# Shaping a nanobody against a RelE/StbE toxin

A phenylalanine sits on the helical face of the target, offering an aromatic ring in a site otherwise rich in aliphatic and polar side chains. The target is a bacterial mRNA interferase toxin of the RelE/StbE family, from a type II toxin-antitoxin system, and the binder is a nanobody. All structures and binding outcomes here are computed predictions, not measurements.

Target sequence: MLKIRYSSRFKKDFKAIVKRGYDVKLLEEVLNLLVQEKVLPQKYLDHPLTGNYAGHRECHITPDWLLIYKIEGDILILSLTRTGTHSDLY

Starting nanobody: QVQLVESGGGLVQAGGSLRLSCAASGSISSDALVGWYRQAPGKQRELVAAIDMYDFIIYADSVKGRFTLSRDNAKNTVYLQMNSLKPEDTAVYYCNVFGDREYWGQGTQVTVSS

Folding the sequences together gives this model.
């Protein structure tokens, strides 16, 4: 299983989504799959990113709630980079 | 410097229960991942359960529904309640803290007899 690292920006993002009343259990569900290196079900629309986030991936916890993450398989690390709506992140 | 002390291991018959405790001495970063690994003889150490800074809990598939991880922040202690134990659960169980640094306990033996 992967060990989780939280970016400083992710910690701020997480506080914001909690304040908005998002269901954090939905994020927990996705993290449980990612930590086990399981392929995310198609509904999460998981895909690679480019540009400033080259090497990262993005998935949709819900249609409007995104998670930006990176897997560093050589050191067994799941890095949580950002989370929030499209307008929060872009 | 953090030291981890496990307790609660022992010999139990299949179908029985045990509760492991891991008490931490010293300061643990708030974003540390805390949990339990196990290692059977001749096998690789594997994650059993871990809890993160948001109280999200990750269980290995082999223990899901039988083991429960919980935390008492006032006592700086995590607990692993192990129910419906099987001979396959026989291993040394290690407490682990992964934050800025990684810390391991000495391990506690769990033996499940058939």
């Amino acid at each position: 299983m992967l060990k989780i690292r939280y970016s400083s920006r992710f910690k701020k993002d997480f506080k914001a989504i909690v304040k908005r009343g998002y269901d954090v259990k939905l994020l927990e569900e996705v993290l449980n799959l990612l930590v086990q290196e399981k392929v995310l079900p198609q509904k999460y629309l998981d895909h690679p990113l480019t540009g400033n986030y080259a090497g990262h991936r993005e998935c949709h916890i819900t249609p409007d709630w995104l998670l930006i993450y990176k897997i560093e398989g050589d050191i067994l690390i799941l890095s949580l980079t950002r989370t929030g709506t499209h307008s929060d992140l872009y | 410097q953090v030291q981890l002390v496990e307790s609660g291991g022992g010999l139990v018959q299949a179908g029985g229960s045990l509760r492991l405790s891991c008490a931490a001495s010293g300061s643990i970063s708030s974003d540390a991942l805390v949990g339990w690994y196990r290692q059977a003889p001749g096998k690789q150490r594997e994650l059993v359960a871990a809890i993160d800074m948001y109280d999200f809990i990750i269980y290995a598939d082999s223990v899901k529904g039988r083991f429960t991880l919980s935390r008492d922040n006032a006592k700086n202690t995590v607990y692993l309640q192990m129910n419906s134990l099987k001979p396959e659960d026989t291993a040394v169980y290690y407490c682990n803290v992964f934050g800025d640094r990684e810390y391991w306990g000495q391990g506690t033996q769990v033996t499940v007899s058939s």

Residues are numbered sequentially along each chain, not by an antibody scheme. The phenylalanine is target F14, and the other helical residues of the site include K11, V24, L27, E28, L31, N32, V35 and Q36. Target K3 to Y6 lie in a strand, and M1 and K38 in loops. Every mutation is made in the binder, on the best design so far, called the current lead.

## CDR1 and the region around target Y6

The first variant changes D to Q at positions 31 and 52. Binder D31, in CDR1, forms a salt bridge with target K11, while D52, in CDR2, rests against target Y6 and hydrogen bonds to it. The predicted verdict is strongly detrimental, and the starting design remains the lead. No reliable binding arrangement emerges. Glutamine is longer than aspartate and uncharged, so the lost charge pair or the added length may be responsible.

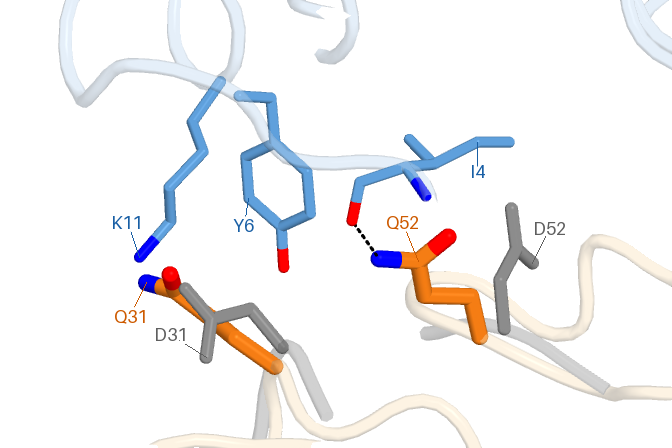
D to Q at positions 31 and 52 near target I4, Y6 and K11, with old side chains gray, new ones orange and target residues blue. These views use one predicted model apiece and draw its polar contacts as dashes; the discussion ignores those that don't recur across predictions.

Next comes L to W at position 33, where the CDR1 leucine touches target K3. Following this mutation, the complex is predicted to be more stable, and the variant becomes the current lead. W33 lies against target I4 and Y6. Nearby, binder I58 trades target M1 for L31, and binder M53 and Y54 lose contact with target Y6 and F10, respectively. The broad indole ring probably covers the strand's nonpolar surface better than leucine does.

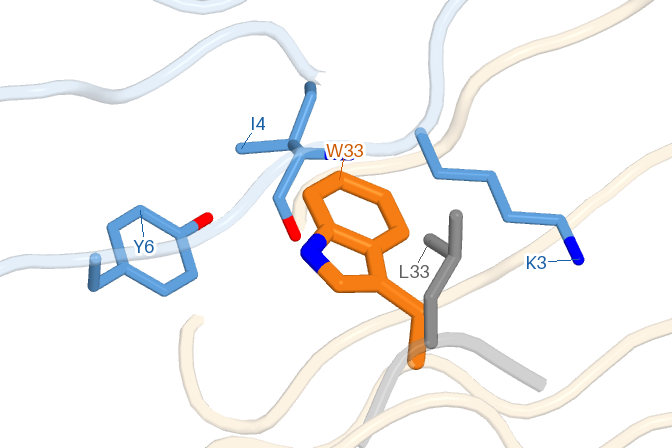
L to W at position 33, beside target K3, I4 and Y6.

## CDR2 and the helical face

One variant pairs W to Q at position 33 with F to Y at position 56. Binder W33 covers target I4 and Y6, and F56, in CDR2, nestles among target F14, V24, L27, E28 and L31. This binder is predicted to hold the target far less tightly than the lead. Q33 only grazes the strand. Y56 leaves F14, V24 and L27 and hydrogen bonds to the backbone of target E28 and N32, while binder I57 loses its own backbone bonds to those residues. The new polar contacts appear a poor exchange for nonpolar burial.

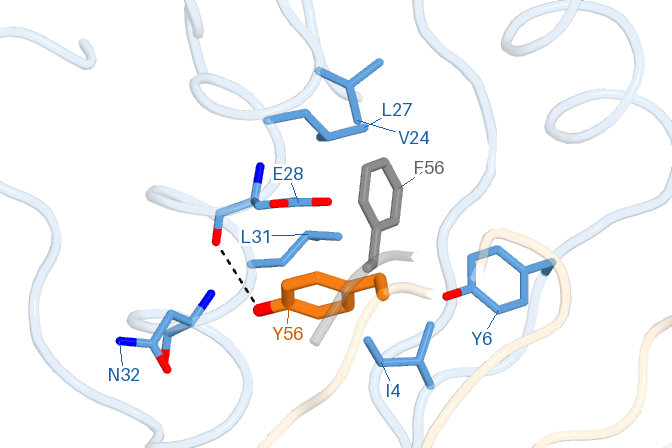
F to Y at position 56, among target I4, V24, L27, E28, L31 and N32.

Another combines F to Y at position 56 with I to S at position 58. Binder F56 occupies its largely hydrophobic pocket, and I58 touches target L31 and N32. With these mutations, modelled contact with the target weakens sharply, and no dependable pose is found. Both add a hydroxyl near nonpolar surface, where burial may be costly.

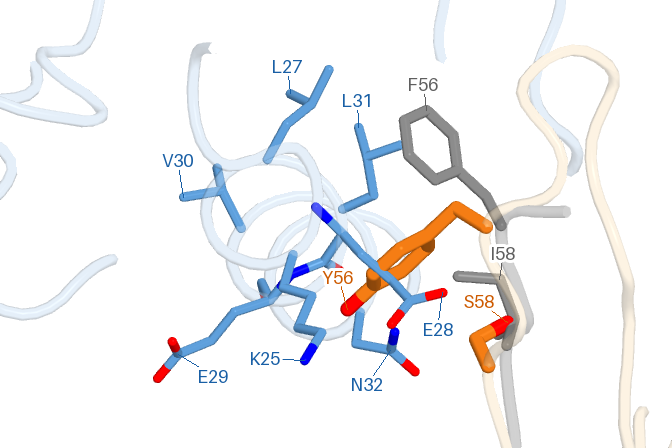
F to Y at position 56 and I to S at position 58, laid onto the lead's pose near target L27, E28, L31 and N32.

Y to H at position 54 replaces a CDR2 ring that touches target Y6 and F14. In summary, the prediction is a major setback. The variant has no convincing placement on the target. Histidine is smaller and more polar, and in this lead it may not make up for the surface that tyrosine covers.

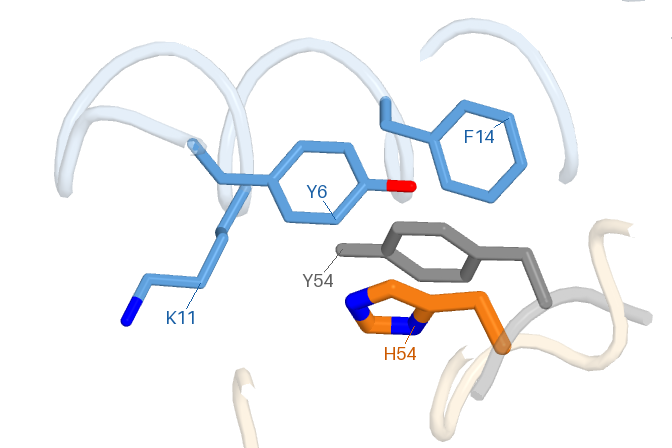
Y to H at position 54, near target Y6, K11 and F14.

## CDR2 and the CDR3 contact with target K3

The next mutations are F to P at position 56, in the helical pocket, and F to R at position 98, where the CDR3 ring touches target K3 and I77. The computed verdict is highly unfavorable, with no trustworthy pose. Proline offers little pocket filling and constrains the loop, while arginine brings positive charge toward a lysine. Either could explain the result.

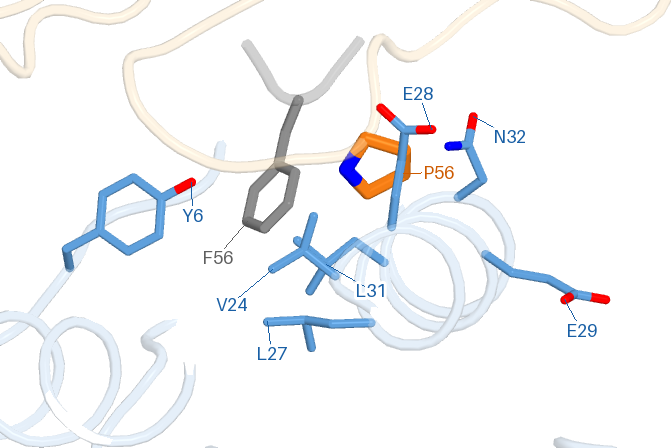
F to P at position 56, superposed on the lead's pose near target V24, L27, E28 and L31.

Y to T at position 54 is tested with F to L at position 98. The old binder residues touch target Y6 and F14, and target K3 and I77, respectively. The resulting complex is predicted to be much less stable, and its geometry is uncertain. Removing two aromatic rings plausibly leaves too little surface in contact.

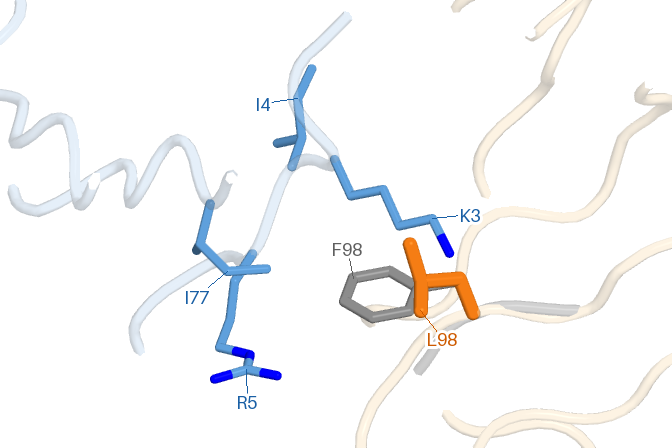
F to L at position 98, placed on the lead's pose beside target K3, I4, R5 and I77.

A further variant carries F to W at position 56, among the target helices, and F to Y at position 98, against target K3 and I77. It is expected to bind far less tightly. Although both positions stay aromatic, no reliable pose results. The indole may be too bulky for the pocket, but the added hydroxyl at 98 could also contribute.

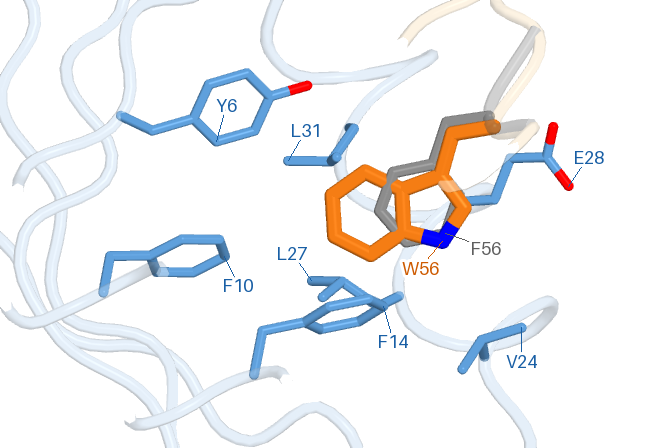
F to W at position 56, near target F10, F14, V24, L27 and L31.

I to T at position 58 accompanies F to K at position 98. Binder I58 meets target L31 and N32, and F98 meets target K3 and I77. When both are applied, the predicted association weakens greatly, leaving no clear binding mode. Threonine puts a hydroxyl beside a leucine, and the new lysine may repel target K3.

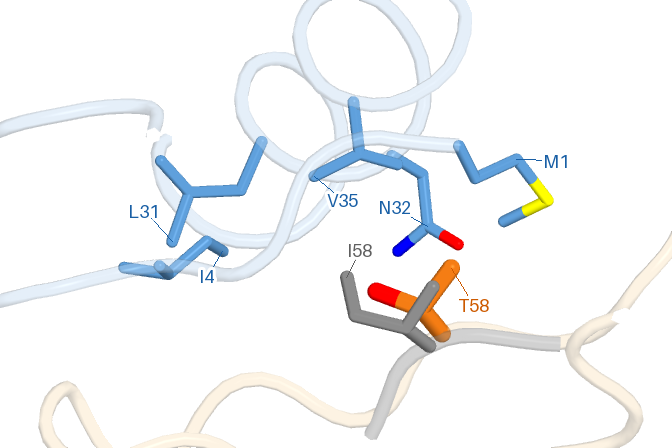
I to T at position 58, overlaid on the lead's pose near target M1, I4, L31, N32 and V35.

Within CDR2, Y to R at position 54 is paired with I to S at position 57. Binder Y54 touches target Y6 and F14, and the I57 backbone hydrogen bonds to target E28 and N32. The computed result is a severe setback, without a credible pose. Arginine may be unwelcome near target K11. Serine could in principle keep the backbone bonds, but may make the loop more flexible.

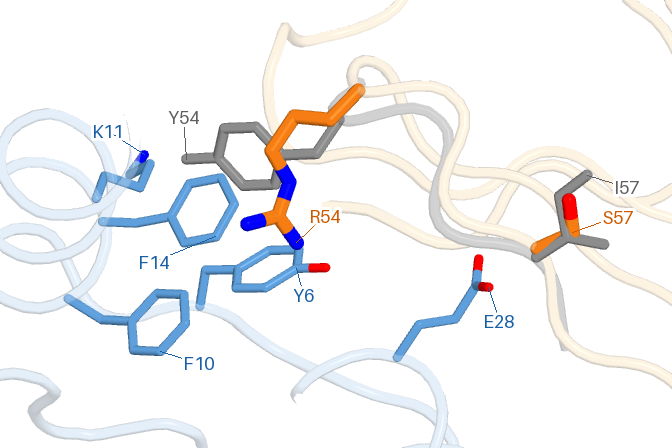
Y to R at position 54 and I to S at position 57, laid onto the lead's pose near target Y6, K11, F14 and E28.

## The three loops along the strand and helices

S to D at position 30 alters a CDR1 residue with no consistent target contact. The predicted verdict is strongly detrimental, and the binder finds no settled position. The contacts do not explain this result.

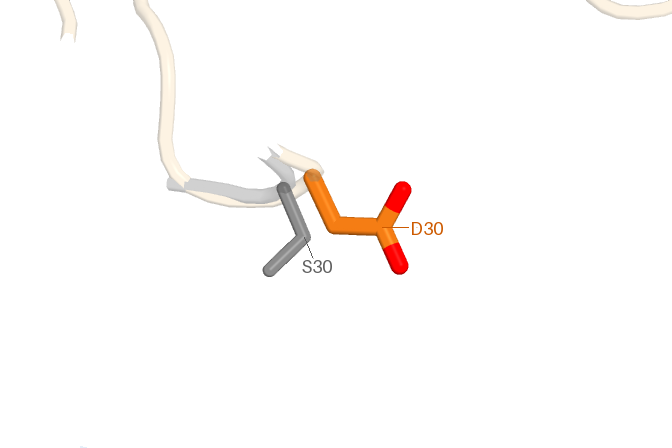
S to D at position 30, shown on the lead's pose, with no target residue close enough to draw.

The next variant has D to S at position 52 and F to W at position 98. Binder D52 originally hydrogen bonds to target Y6, and F98 touches target K3 and I77. Following these mutations, the modelled complex is more stable, and both pass into the current lead. S52 only brushes Y6, while W98 lies against K3 and hydrogen bonds to the backbone of target I4. Binder I58 gains target M1 and I4, and Y54 loses target Y6. The indole NH, which phenylalanine lacks, may help anchor the strand, though neither mutation is tested alone.

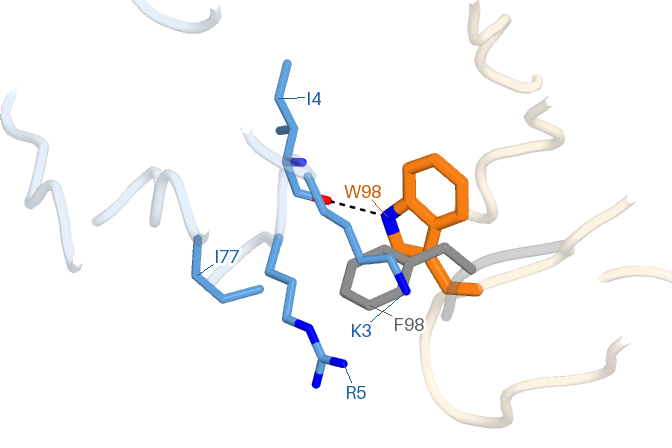
F to W at position 98, beside target K3, I4, R5 and I77.

On this lead, F to Y at position 56 and I to S at position 58 are tried again. Binder F56 has the same pocket, and I58 now touches target M1, I4, N32 and V35. The variant is predicted to bind much less tightly, with no dependable pose. Hydroxyls still seem ill suited to this pair of nonpolar sites.

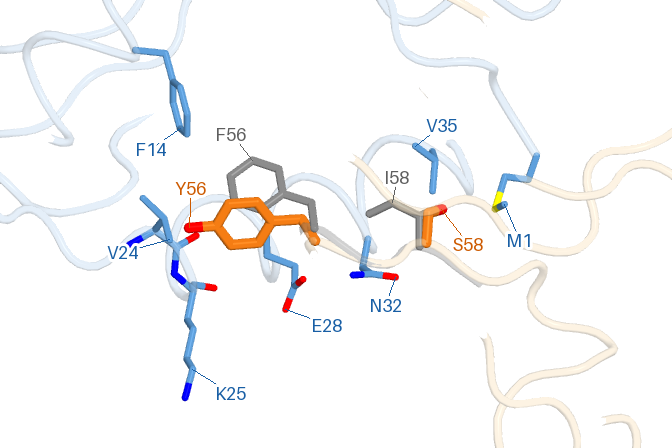
F to Y at position 56 and I to S at position 58, superposed on the lead's pose near target M1, F14, V24, N32 and V35.

D to S at position 31 comes with E to I at position 102. Binder D31 touches target Y6 and forms a salt bridge with K11, while E102, in CDR3, forms one with target K3. With both applied, computed contact weakens drastically and the pose becomes unreliable. Losing two acidic partners for the target's lysines is a likely cause.

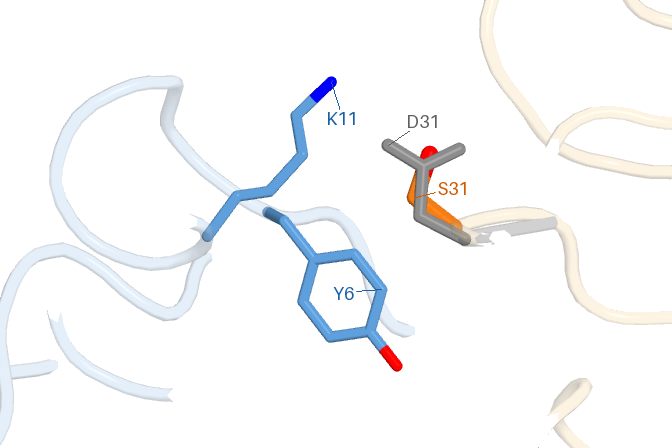
D to S at position 31, placed on the lead's pose near target Y6 and K11.

## CDR2 from target F14 to Q36

Y to H at position 54 is now combined with I to L at position 58. Binder Y54 touches only target F14, and I58 touches target M1, I4, N32 and V35. In summary, the prediction is an improvement, and this variant becomes the current lead. H54 keeps F14, and L58 adds target L31 to the isoleucine's contacts. In the framework, binder L47 gains a backbone hydrogen bond with target M1, and D61 gains one to Q36.

The same histidine fared badly by itself in an earlier lead, so its effect seems to depend on context. Leucine may compensate for it, or the ring at 54 may have less to do now that it no longer reaches target Y6.

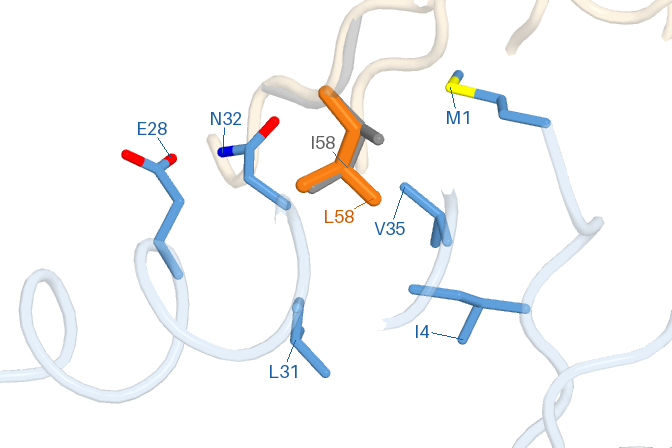
I to L at position 58, among target M1, I4, L31, N32 and V35.

F to Y at position 56, in the helical pocket, is next paired with N to R at position 96, where the CDR3 asparagine hydrogen bonds to target K3. The modelled verdict is highly unfavorable, and no convincing pose appears. Tyrosine may again misfit the pocket, and arginine may repel the lysine.

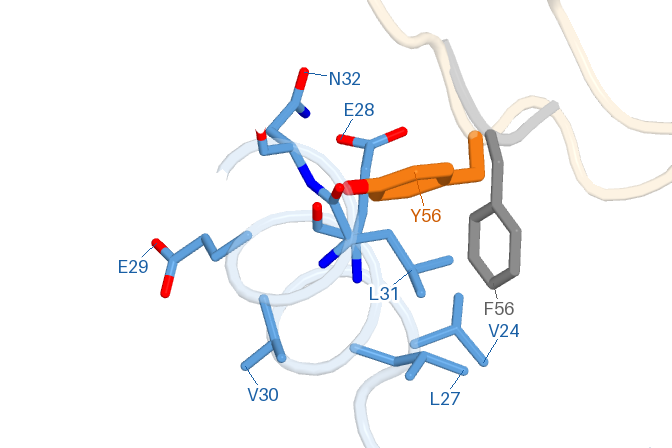
F to Y at position 56, overlaid on the lead's pose near target V24, L27, E28 and L31.

Two adjacent mutations follow, L to V at position 58 and Y to L at position 59. Binder L58 touches target M1, I4, L31, N32 and V35, and the Y59 backbone hydrogen bonds to target Q36. The complex is predicted to be more stable, so both join the current lead. V58 keeps all the leucine's partners. The L59 backbone bonds to N32 as well as Q36, although binder D61 loses its bond to Q36. The smaller side chains may let this segment settle better against the helix.

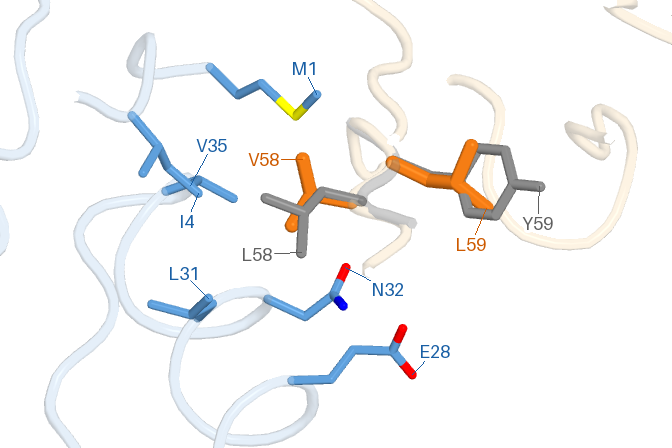
L to V at position 58 and Y to L at position 59, near target M1, I4, L31, N32 and V35.

F to L at position 56 is tested with L to A at position 59. Binder F56 fills the helical pocket, and the L59 backbone bonds to target N32 and Q36. This binder is expected to hold the target far less tightly. L56 reaches only target F14 and L27, and A59 keeps only the bond to N32. Binder S52 gains a hydrogen bond to target Y6, but W33 loses one, and L47 loses its bond to target M1. An underfilled pocket may let the whole binder shift.

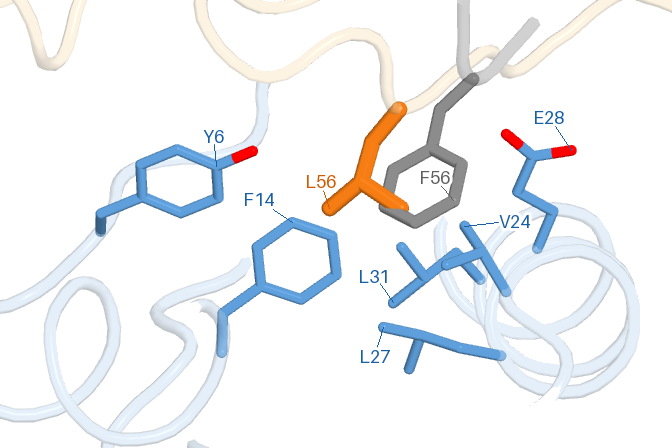
F to L at position 56, among target F14, V24, L27, E28 and L31.

H to L at position 54 is combined with V to S at position 58. Binder H54 touches target F14, and V58 spans target M1, I4, L31, N32 and V35. With these mutations, predicted contact weakens markedly, and the lead stands. L54 still meets F14, but S58 retains only M1. Binder I57 and L59 lose their backbone bonds to target N32, and D100 loses a salt bridge with target K11. These losses point toward the small, polar serine, although its effect is not isolated.

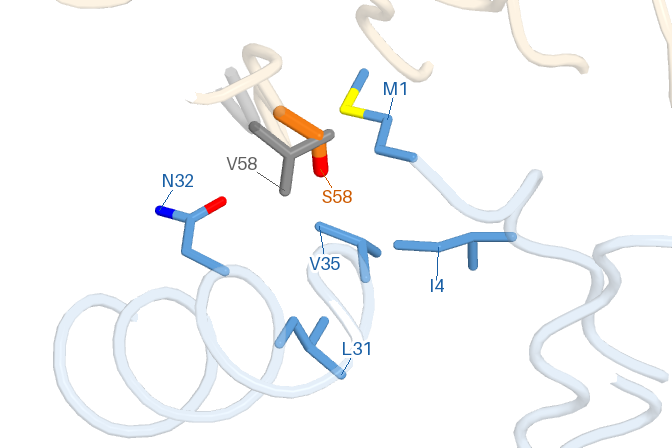
V to S at position 58, near target M1, I4, L31, N32 and V35.

## What the target asks of a binder

The best design is the lead carrying W33, S52, H54, V58, L59 and W98. It is predicted to bind far better than the starting nanobody, and its modelled interface is confident.

Final sequence: QVQLVESGGGLVQAGGSLRLSCAASGSISSDAWVGWYRQAPGKQRELVAAISMHDFIVLADSVKGRFTLSRDNAKNTVYLQMNSLKPEDTAVYYCNVWGDREYWGQGTQVTVSS

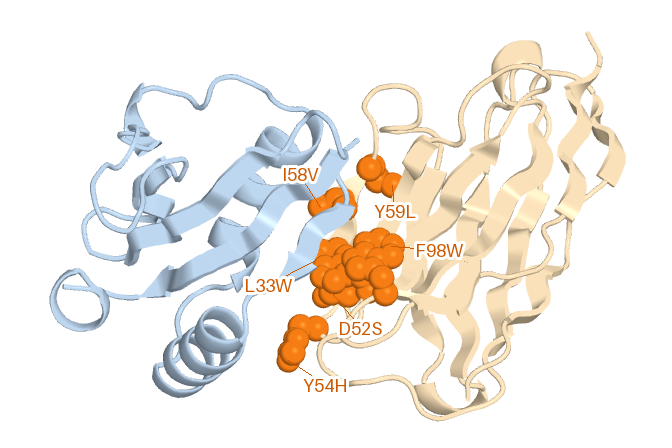
The final complex, with the target pale blue, the binder pale orange and side chains that differ from the start as orange spheres.

On the helical face, the predictions favor phenylalanine at binder position 56, among target F14, V24, L27, E28 and L31. Every variant replacing it fares much worse, though each also carries a second mutation. Position 58 suits an aliphatic side chain that bridges target M1 and I4 to L31 and V35, flanked by backbone hydrogen bonds from positions 57 and 59 to target E28, N32 and Q36. At position 54, tyrosine or histidine can meet target F14, depending on the surrounding residues.

Along the strand, the predictions favor tryptophan at 33, over target I4 and Y6. The best design also has a small serine at 52 and a tryptophan at 98 that lies against target K3 and bonds to the I4 backbone. Acidic binder residues complement the target's lysines: D100 pairs with K11, E102 with K3 and D61 with K38.

The predictions argue against resizing the ring at 56, adding hydroxyls at 56 or 58, placing positive charge at 96 or 98 near target K3, and stripping away the acidic residues that face the lysines. They also disfavor aspartate at 30, for reasons the contacts do not reveal.